# Antibody Fv variants against a YlxR domain-containing protein

The target is a YlxR domain-containing protein from Actinomycetota.

Target sequence: MPIRTCVGCRERLEQAELVRIRATPDGLARGQGPGRGAYVCPDRVCLDAAIARKAIGRALRTAADADDLARLHSLWPLQPDARARQQK

Starting Fv, numbered sequentially along VH and VL: VH: QVQLVQSGAEVKKPGASVKVSCKASGYNILDYIIEWVRQAPRQGLEWMGEIHPSVNYIRLNQKFKDRVTMTRDTSTSTVYMELSSLRSEDTAVYYCAREGQGWQLAYWGQGTLVTVSS VL: DIVMTQTPLSLSVTPGQPASISCRSSQSLVADDGINFLYWYLHKPGQPPQLLIYEASKRASGVPDRFSGSGSGTDFTLKISRVEAEDVGVYYCMQGQQSPTTFGGGTKVEIK

All structures here are computer models, and every effect on binding is predicted from them rather than measured.

## Trial 1: VL Q97V

VL Q97, in CDR-L3, only grazes target T5 and R10. With valine in its place, the modelled interaction gets stronger, and this variant becomes the baseline. The valine stays just as marginal to both residues, so the contacts do not explain the gain.

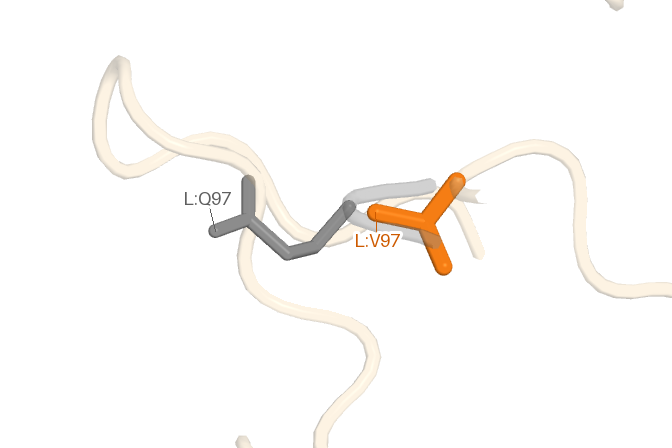
VL Q97V is shown with the old side chain gray and the new one orange; target residues, blue in other close-ups, are too distant to be drawn. Each close-up shows one of several predicted models, with close polar atoms joined by dashes; the discussion ignores those that don't recur across predictions.

## Trial 2: VL D33V

In CDR-L1, VL D33 rests against target A59 and hydrogen-bonds through its backbone to target R61. Mutation to valine is computed to be unfavorable. The A59 contact survives, VL G34 takes over the bond to R61, and VH W103 gains contact with target V7. The likely cost is the loss of a negative charge beside an arginine-rich stretch of the target.

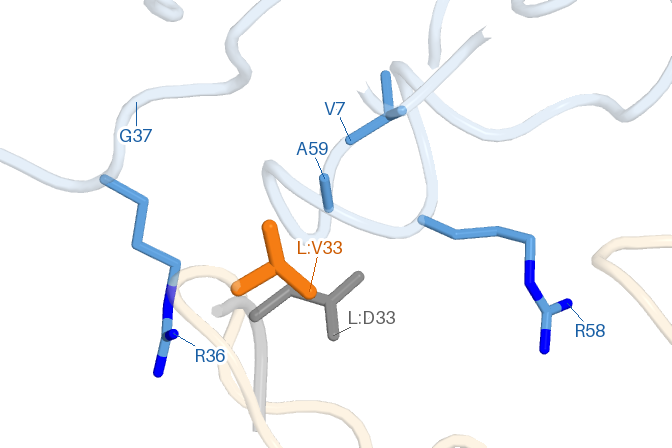
VL D33V is shown with target V7, R36, G37, R58 and A59.

## Trial 3: VH E99W

VH E99, in CDR-H3, lies against target R53 and forms a salt bridge with it. The tryptophan variant is expected to be a much weaker binder. Its complex cannot be modelled reliably, leaving the new contacts unknown. A bulky neutral ring cannot replace the charge pair and probably crowds the space around the arginine.

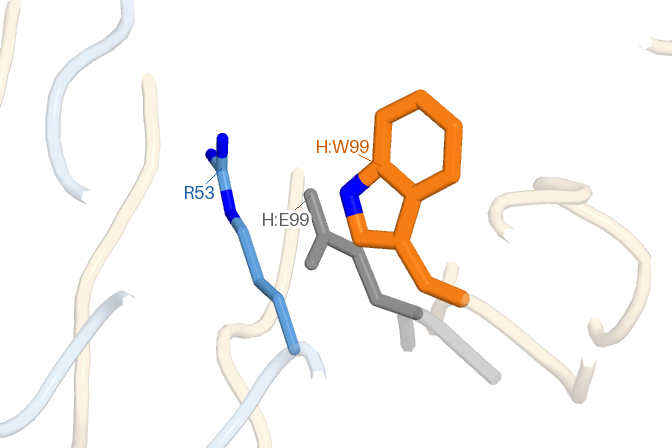
VH E99W is shown beside target R53.

## Trial 4: VL D32S

The side chain of VL D32, in CDR-L1, hydrogen-bonds to the backbone of target T5. Serine here makes the modelled interaction much weaker. It only brushes target R4, the T5 bond is gone, and VH I33 loses contact with target A52. Serine is probably too short to reach the target strand, and it also lacks the charge that suits this basic surface.

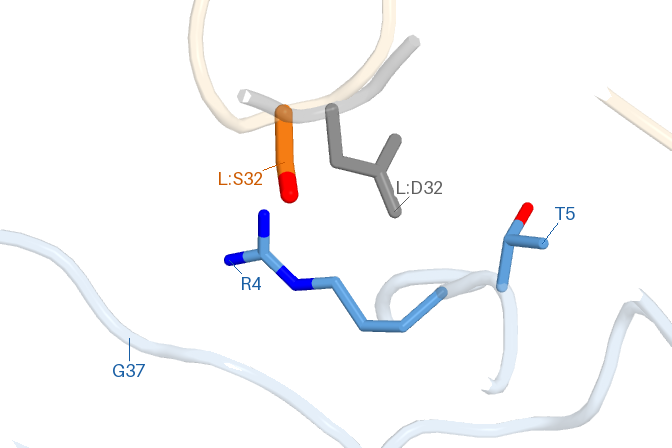
VL D32S appears with target R4, T5 and G37.

## Trial 5: VH Y57I

VH Y57, in CDR-H2, lies across target C9, V45 and A49 and hydrogen-bonds to target R53. Replacing it with isoleucine is computed to be strongly unfavorable. No dependable binding arrangement emerges. A short, branched side chain presumably cannot span the target's loop and helix as the flat aromatic ring does.

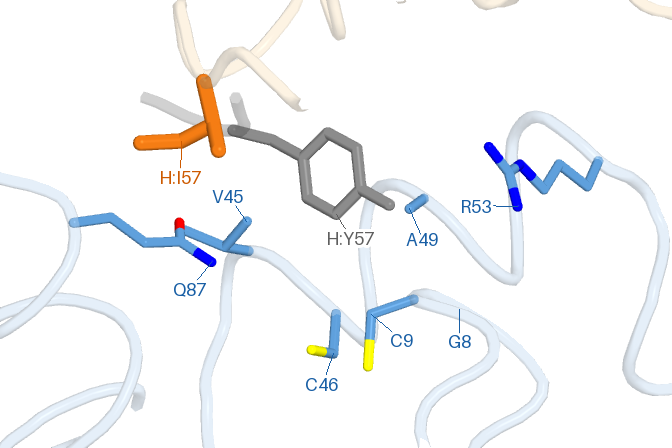
VH Y57I is shown among target residues including C9, V45, A49 and R53.

## Trial 6: VH R59L

VH R59, further along CDR-H2, contacts target C9. With leucine there, the Fv is expected to be a far weaker binder. Its placement on the target becomes uncertain. The C9 contact alone hardly explains so large an effect, although a branched side chain may fit poorly where the slender arginine lies.

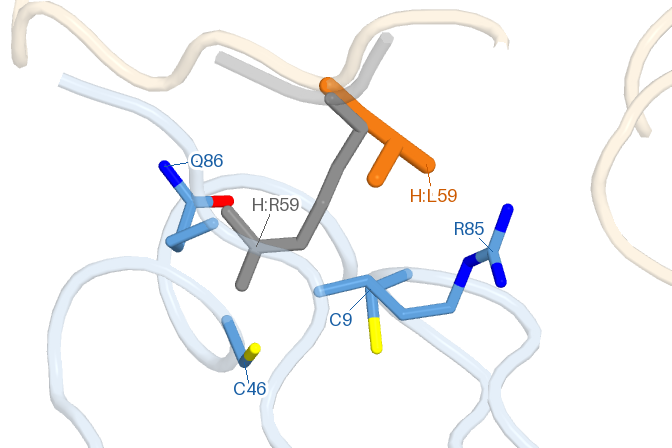
VH R59L appears with target C9, C46, R85 and Q86.

## Trial 7: VH R59A

This mutation trims the same VH R59, which touches target C9, to alanine. The modelled interaction gets weaker than the baseline's, though by less than with leucine. Alanine makes no persistent contact with the target. Together, the two variants suggest that arginine's reach or charge is useful, and that an ill-fitting replacement costs more than an empty space.

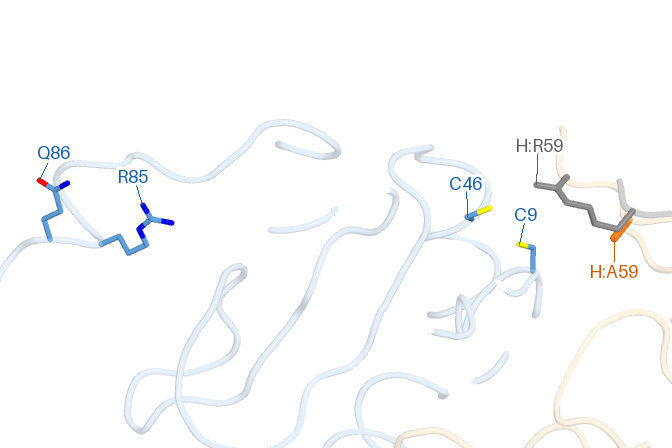
VH R59A is shown with target C9, C46, R85 and Q86.

## Trial 8: VH V55Y

VH V55, in CDR-H2, sits against V45 and D48 on a target helix. Tyrosine at this position is computed to be highly unfavorable. The model gives no trustworthy complex from which to read contacts. The large ring may simply not fit where the loop meets the helix.

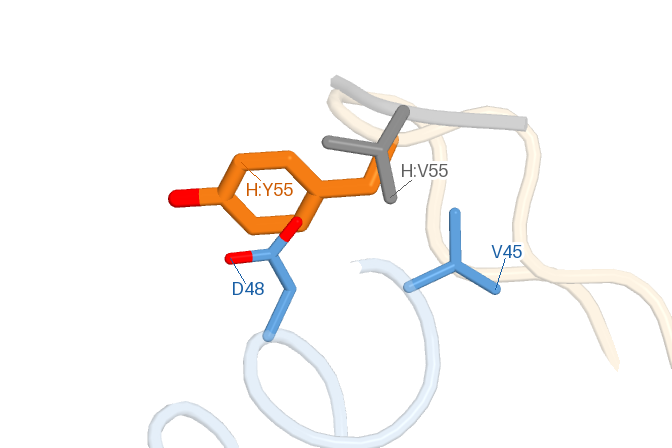
VH V55Y is drawn beside target V45 and D48.

## Trial 9: VH Y57M

Methionine replaces VH Y57, whose ring covers target C9, V45 and A49 while its hydroxyl bonds to target R53. The modelled interaction gets much weaker. Methionine keeps only the C9 contact, and the Fv shifts on the target.

In the new arrangement, VH E35 pairs with target R10 instead of R53, and VH I33 leaves target A49 and A52. VH D31 gains a salt bridge with target K54 and VH H52 meets C9, but these do not compensate. The rigid ring seems to help hold the whole interface in register.

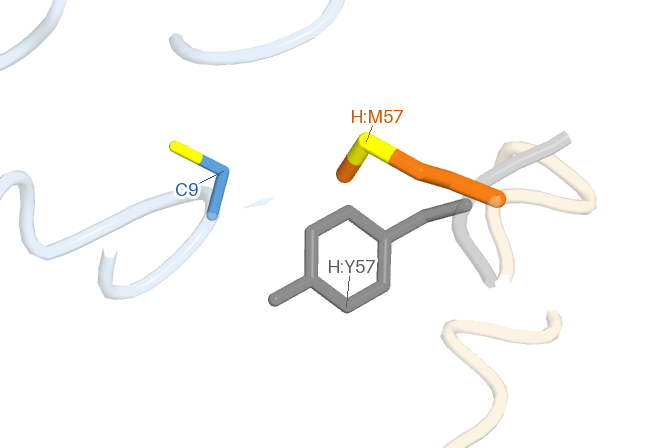
VH Y57M is shown with target C9, with the old binder laid onto the new pose.

## Trial 10: VL D33N

Asparagine keeps the shape of VL D33, which touches target A59 and bonds through its backbone to target R61, but removes the charge. This variant is expected to be a weaker binder.

Both contacts persist, and the amide adds hydrogen bonds to the backbone of target R58 and A59. VL D32 also gains a salt bridge with target R4, while VH I33, VH V55 and VL I35 lose their packing against target R53, V45 and R58, respectively. Since valine and asparagine both fall short, the negative charge probably matters more here than extra hydrogen bonds.

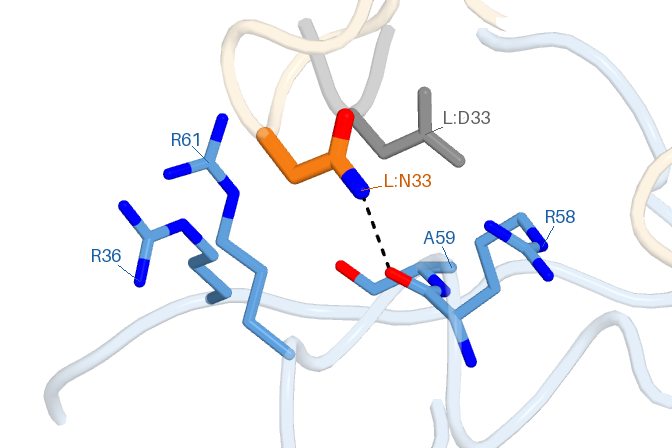
VL D33N appears with target R36, R58, A59 and R61.

## Trial 11: VL S99L

VL S99, in CDR-L3, lies against target R10. Enlarging it to leucine is computed to be very unfavorable. The leucine touches target C9 as well as R10 and shares a backbone hydrogen bond with R10, while VH V55 loses target V45. These contacts do not readily explain the size of the drop, though added nonpolar bulk may be awkward beside this charged strand.

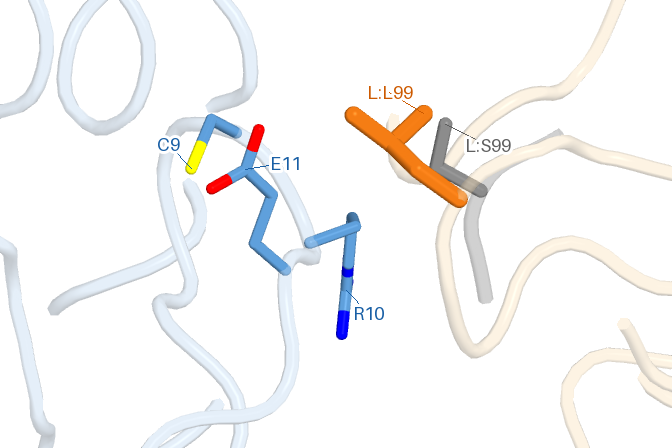
VL S99L is shown with target C9, R10 and E11.

## Trial 12: VL G34R

VL G34, in CDR-L1, makes only glancing contact with target R61. With arginine in its place, the modelled interaction is essentially unchanged, and the baseline keeps glycine. The arginine engages R61 no more closely, which suggests that its side chain stays clear of the interface.

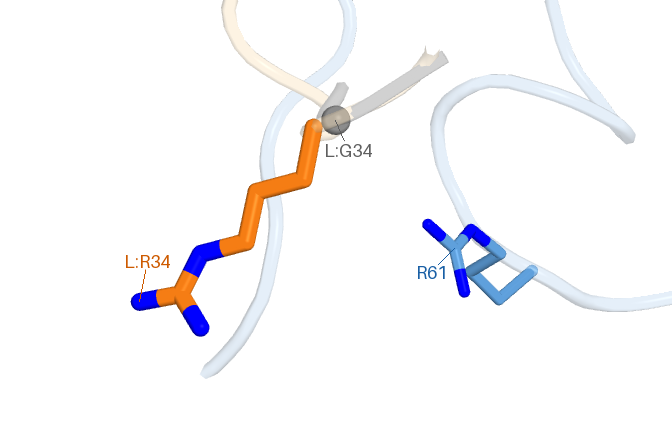
VL G34R is drawn near target R61.

## Trial 13: VH I33H

VH I33, in CDR-H1, nestles against target A49, A52 and R53. Histidine here is expected to give a much weaker binder. The variant cannot be placed on the target with any certainty. Alanine methyl groups and the aliphatic stem of an arginine form a largely nonpolar patch, which probably suits isoleucine better than a polar ring.

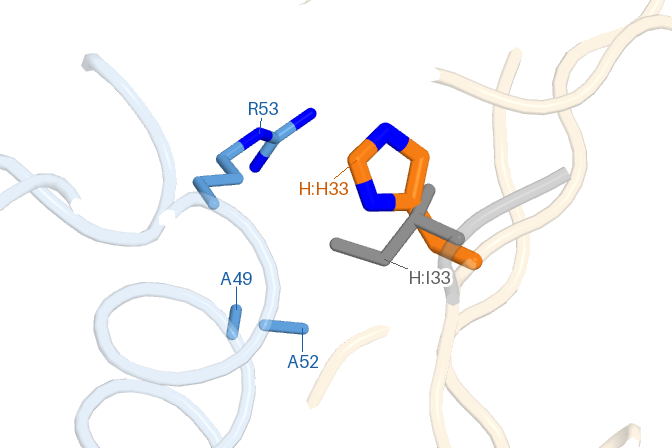
VH I33H is shown with target A49, A52 and R53, with the variant laid onto the earlier design's pose.

## Trial 14: VH G102E

VH G102, in CDR-H3, only skirts target R53 and R58. Mutation to glutamate is computed to be favorable, and it joins VL Q97V in the baseline. The glutamate forms salt bridges with target R10 and R58, lies against target R53 and A55, and shares a backbone hydrogen bond with R53.

Nearby, VL D33 gains a salt bridge with R58, VL F37 packs against that arginine, and the backbone of VH G100 bonds to target K54. In exchange, VH E50 loses its salt bridge with R10, and R53 loses its contact with VH I33 and its hydrogen bond with VH Y57. The gain most likely comes from placing an acid between arginines on separate parts of the target.

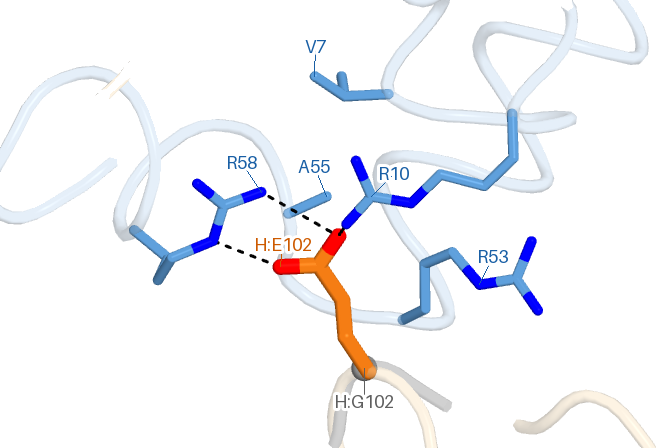
VH G102E appears among target V7, R10, R53, A55 and R58.

## Trial 15: VH H52L

VH H52, in CDR-H2, rests on target D48 and A52. With leucine, the modelled interaction gets stronger, and the mutation is carried into the baseline. Leucine touches the same residues, while VH I33 trades target A52 for R53 and VH G100 loses its bond to target K54. As the direct partners are unchanged, a better nonpolar fit against the helix is a plausible but unproven reason.

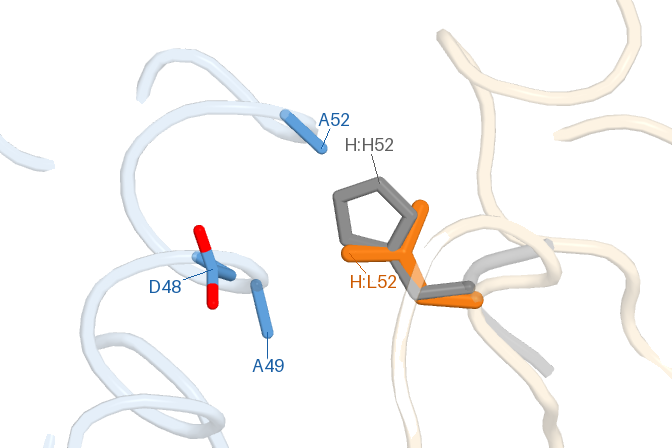
VH H52L is shown with target D48, A49 and A52.

## Trial 16: VH L52V

Valine shortens the new VH L52, which contacts target D48 and A52. The result is expected to be a far weaker binder than the baseline. Valine touches target A49 instead. VH E35 loses its salt bridge with target R53, and VH Y57 loses target G8 and C9, although VH I33 regains A52 and VH R59 pairs with target E11. Hydrophobicity alone appears insufficient, and leucine's extra reach may keep the neighboring residues aligned.

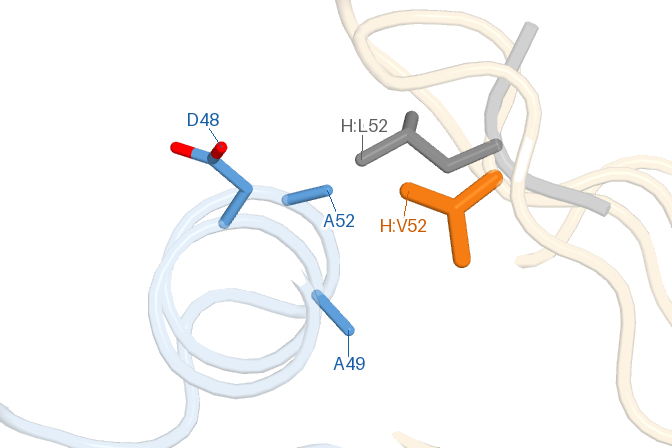
VH L52V is drawn with target D48, A49 and A52.

## Trial 17: VH Y57L

In the current baseline, VH Y57 hydrogen-bonds to the backbone of target G8 and covers target C9, V45, C46 and A49. Leucine is computed to be strongly unfavorable here. It retains only V45 and A49, while VH I33 loses A49 and VH V55 loses V45. As with isoleucine and methionine, an aliphatic side chain seems unable to replace tyrosine's broad ring and polar tip, though these variants do not separate the two features.

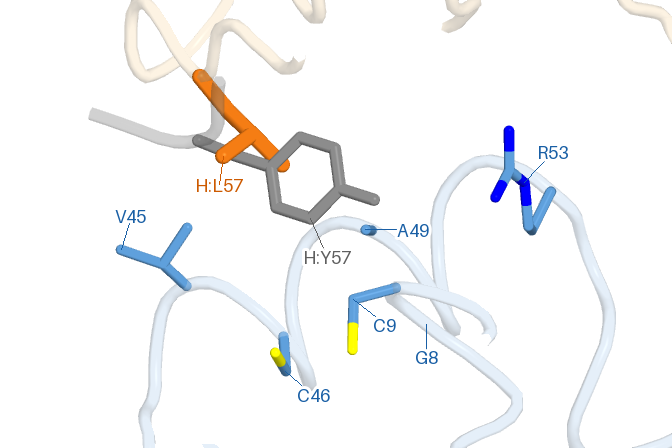
VH Y57L appears with target G8, C9, V45, C46, A49 and R53.

## The design with VL Q97V, VH G102E and VH H52L

The highest-ranked variant is the baseline from trial 15, which carries these three mutations. It is expected to be a much stronger binder than the starting Fv, and its interface is modelled with confidence.

Final Fv: VH: QVQLVQSGAEVKKPGASVKVSCKASGYNILDYIIEWVRQAPRQGLEWMGEILPSVNYIRLNQKFKDRVTMTRDTSTSTVYMELSSLRSEDTAVYYCAREGQEWQLAYWGQGTLVTVSS VL: DIVMTQTPLSLSVTPGQPASISCRSSQSLVADDGINFLYWYLHKPGQPPQLLIYEASKRASGVPDRFSGSGSGTDFTLKISRVEAEDVGVYYCMQGVQSPTTFGGGTKVEIK

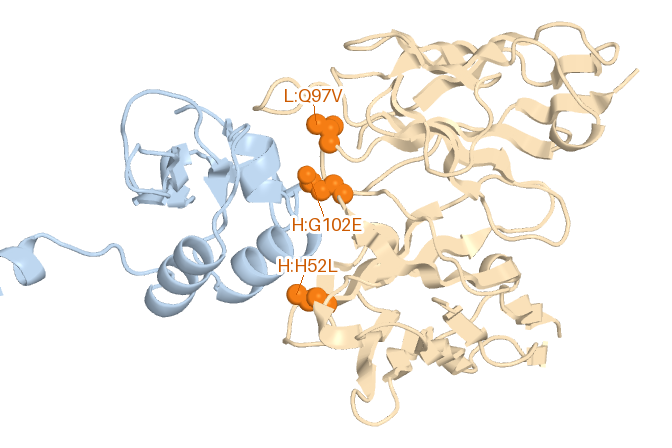
The whole final complex is shown with the target pale blue, the binder pale orange, and the side chains that differ from the start as orange spheres.

## What this target wants from a binder

The predictions favor acidic side chains facing the target's arginines. VH E35, VH E50 and VH E99 converge on target R53, VH E102 links target R10 and R58, and VL D33 also pairs with R58. VL D32 holds the backbone of target T5. Every tested replacement of one of these acids is computed to be unfavorable, even the closely matched asparagine at VL 33.

Against the target helix around V45 to A52, the models favor nonpolar side chains of particular shapes: isoleucine at VH 33, leucine at VH 52 and a compact valine at VH 55. Tyrosine at VH 57 ties that helix to the loop carrying target G8 and C9, with arginine preferred alongside it at VH 59. In CDR-L3, they favor a small serine at VL 99 and, for reasons the contacts do not reveal, valine at VL 97.

The changes to avoid, on these predictions, are added bulk at VH 55, VH 99 or VL 99, histidine at VH 33, shorter side chains at VH 52 or VH 59, and aliphatic substitutes for VH Y57. Extra contacts alone are a poor guide, because a mutation can gain them locally while the interface loses packing elsewhere.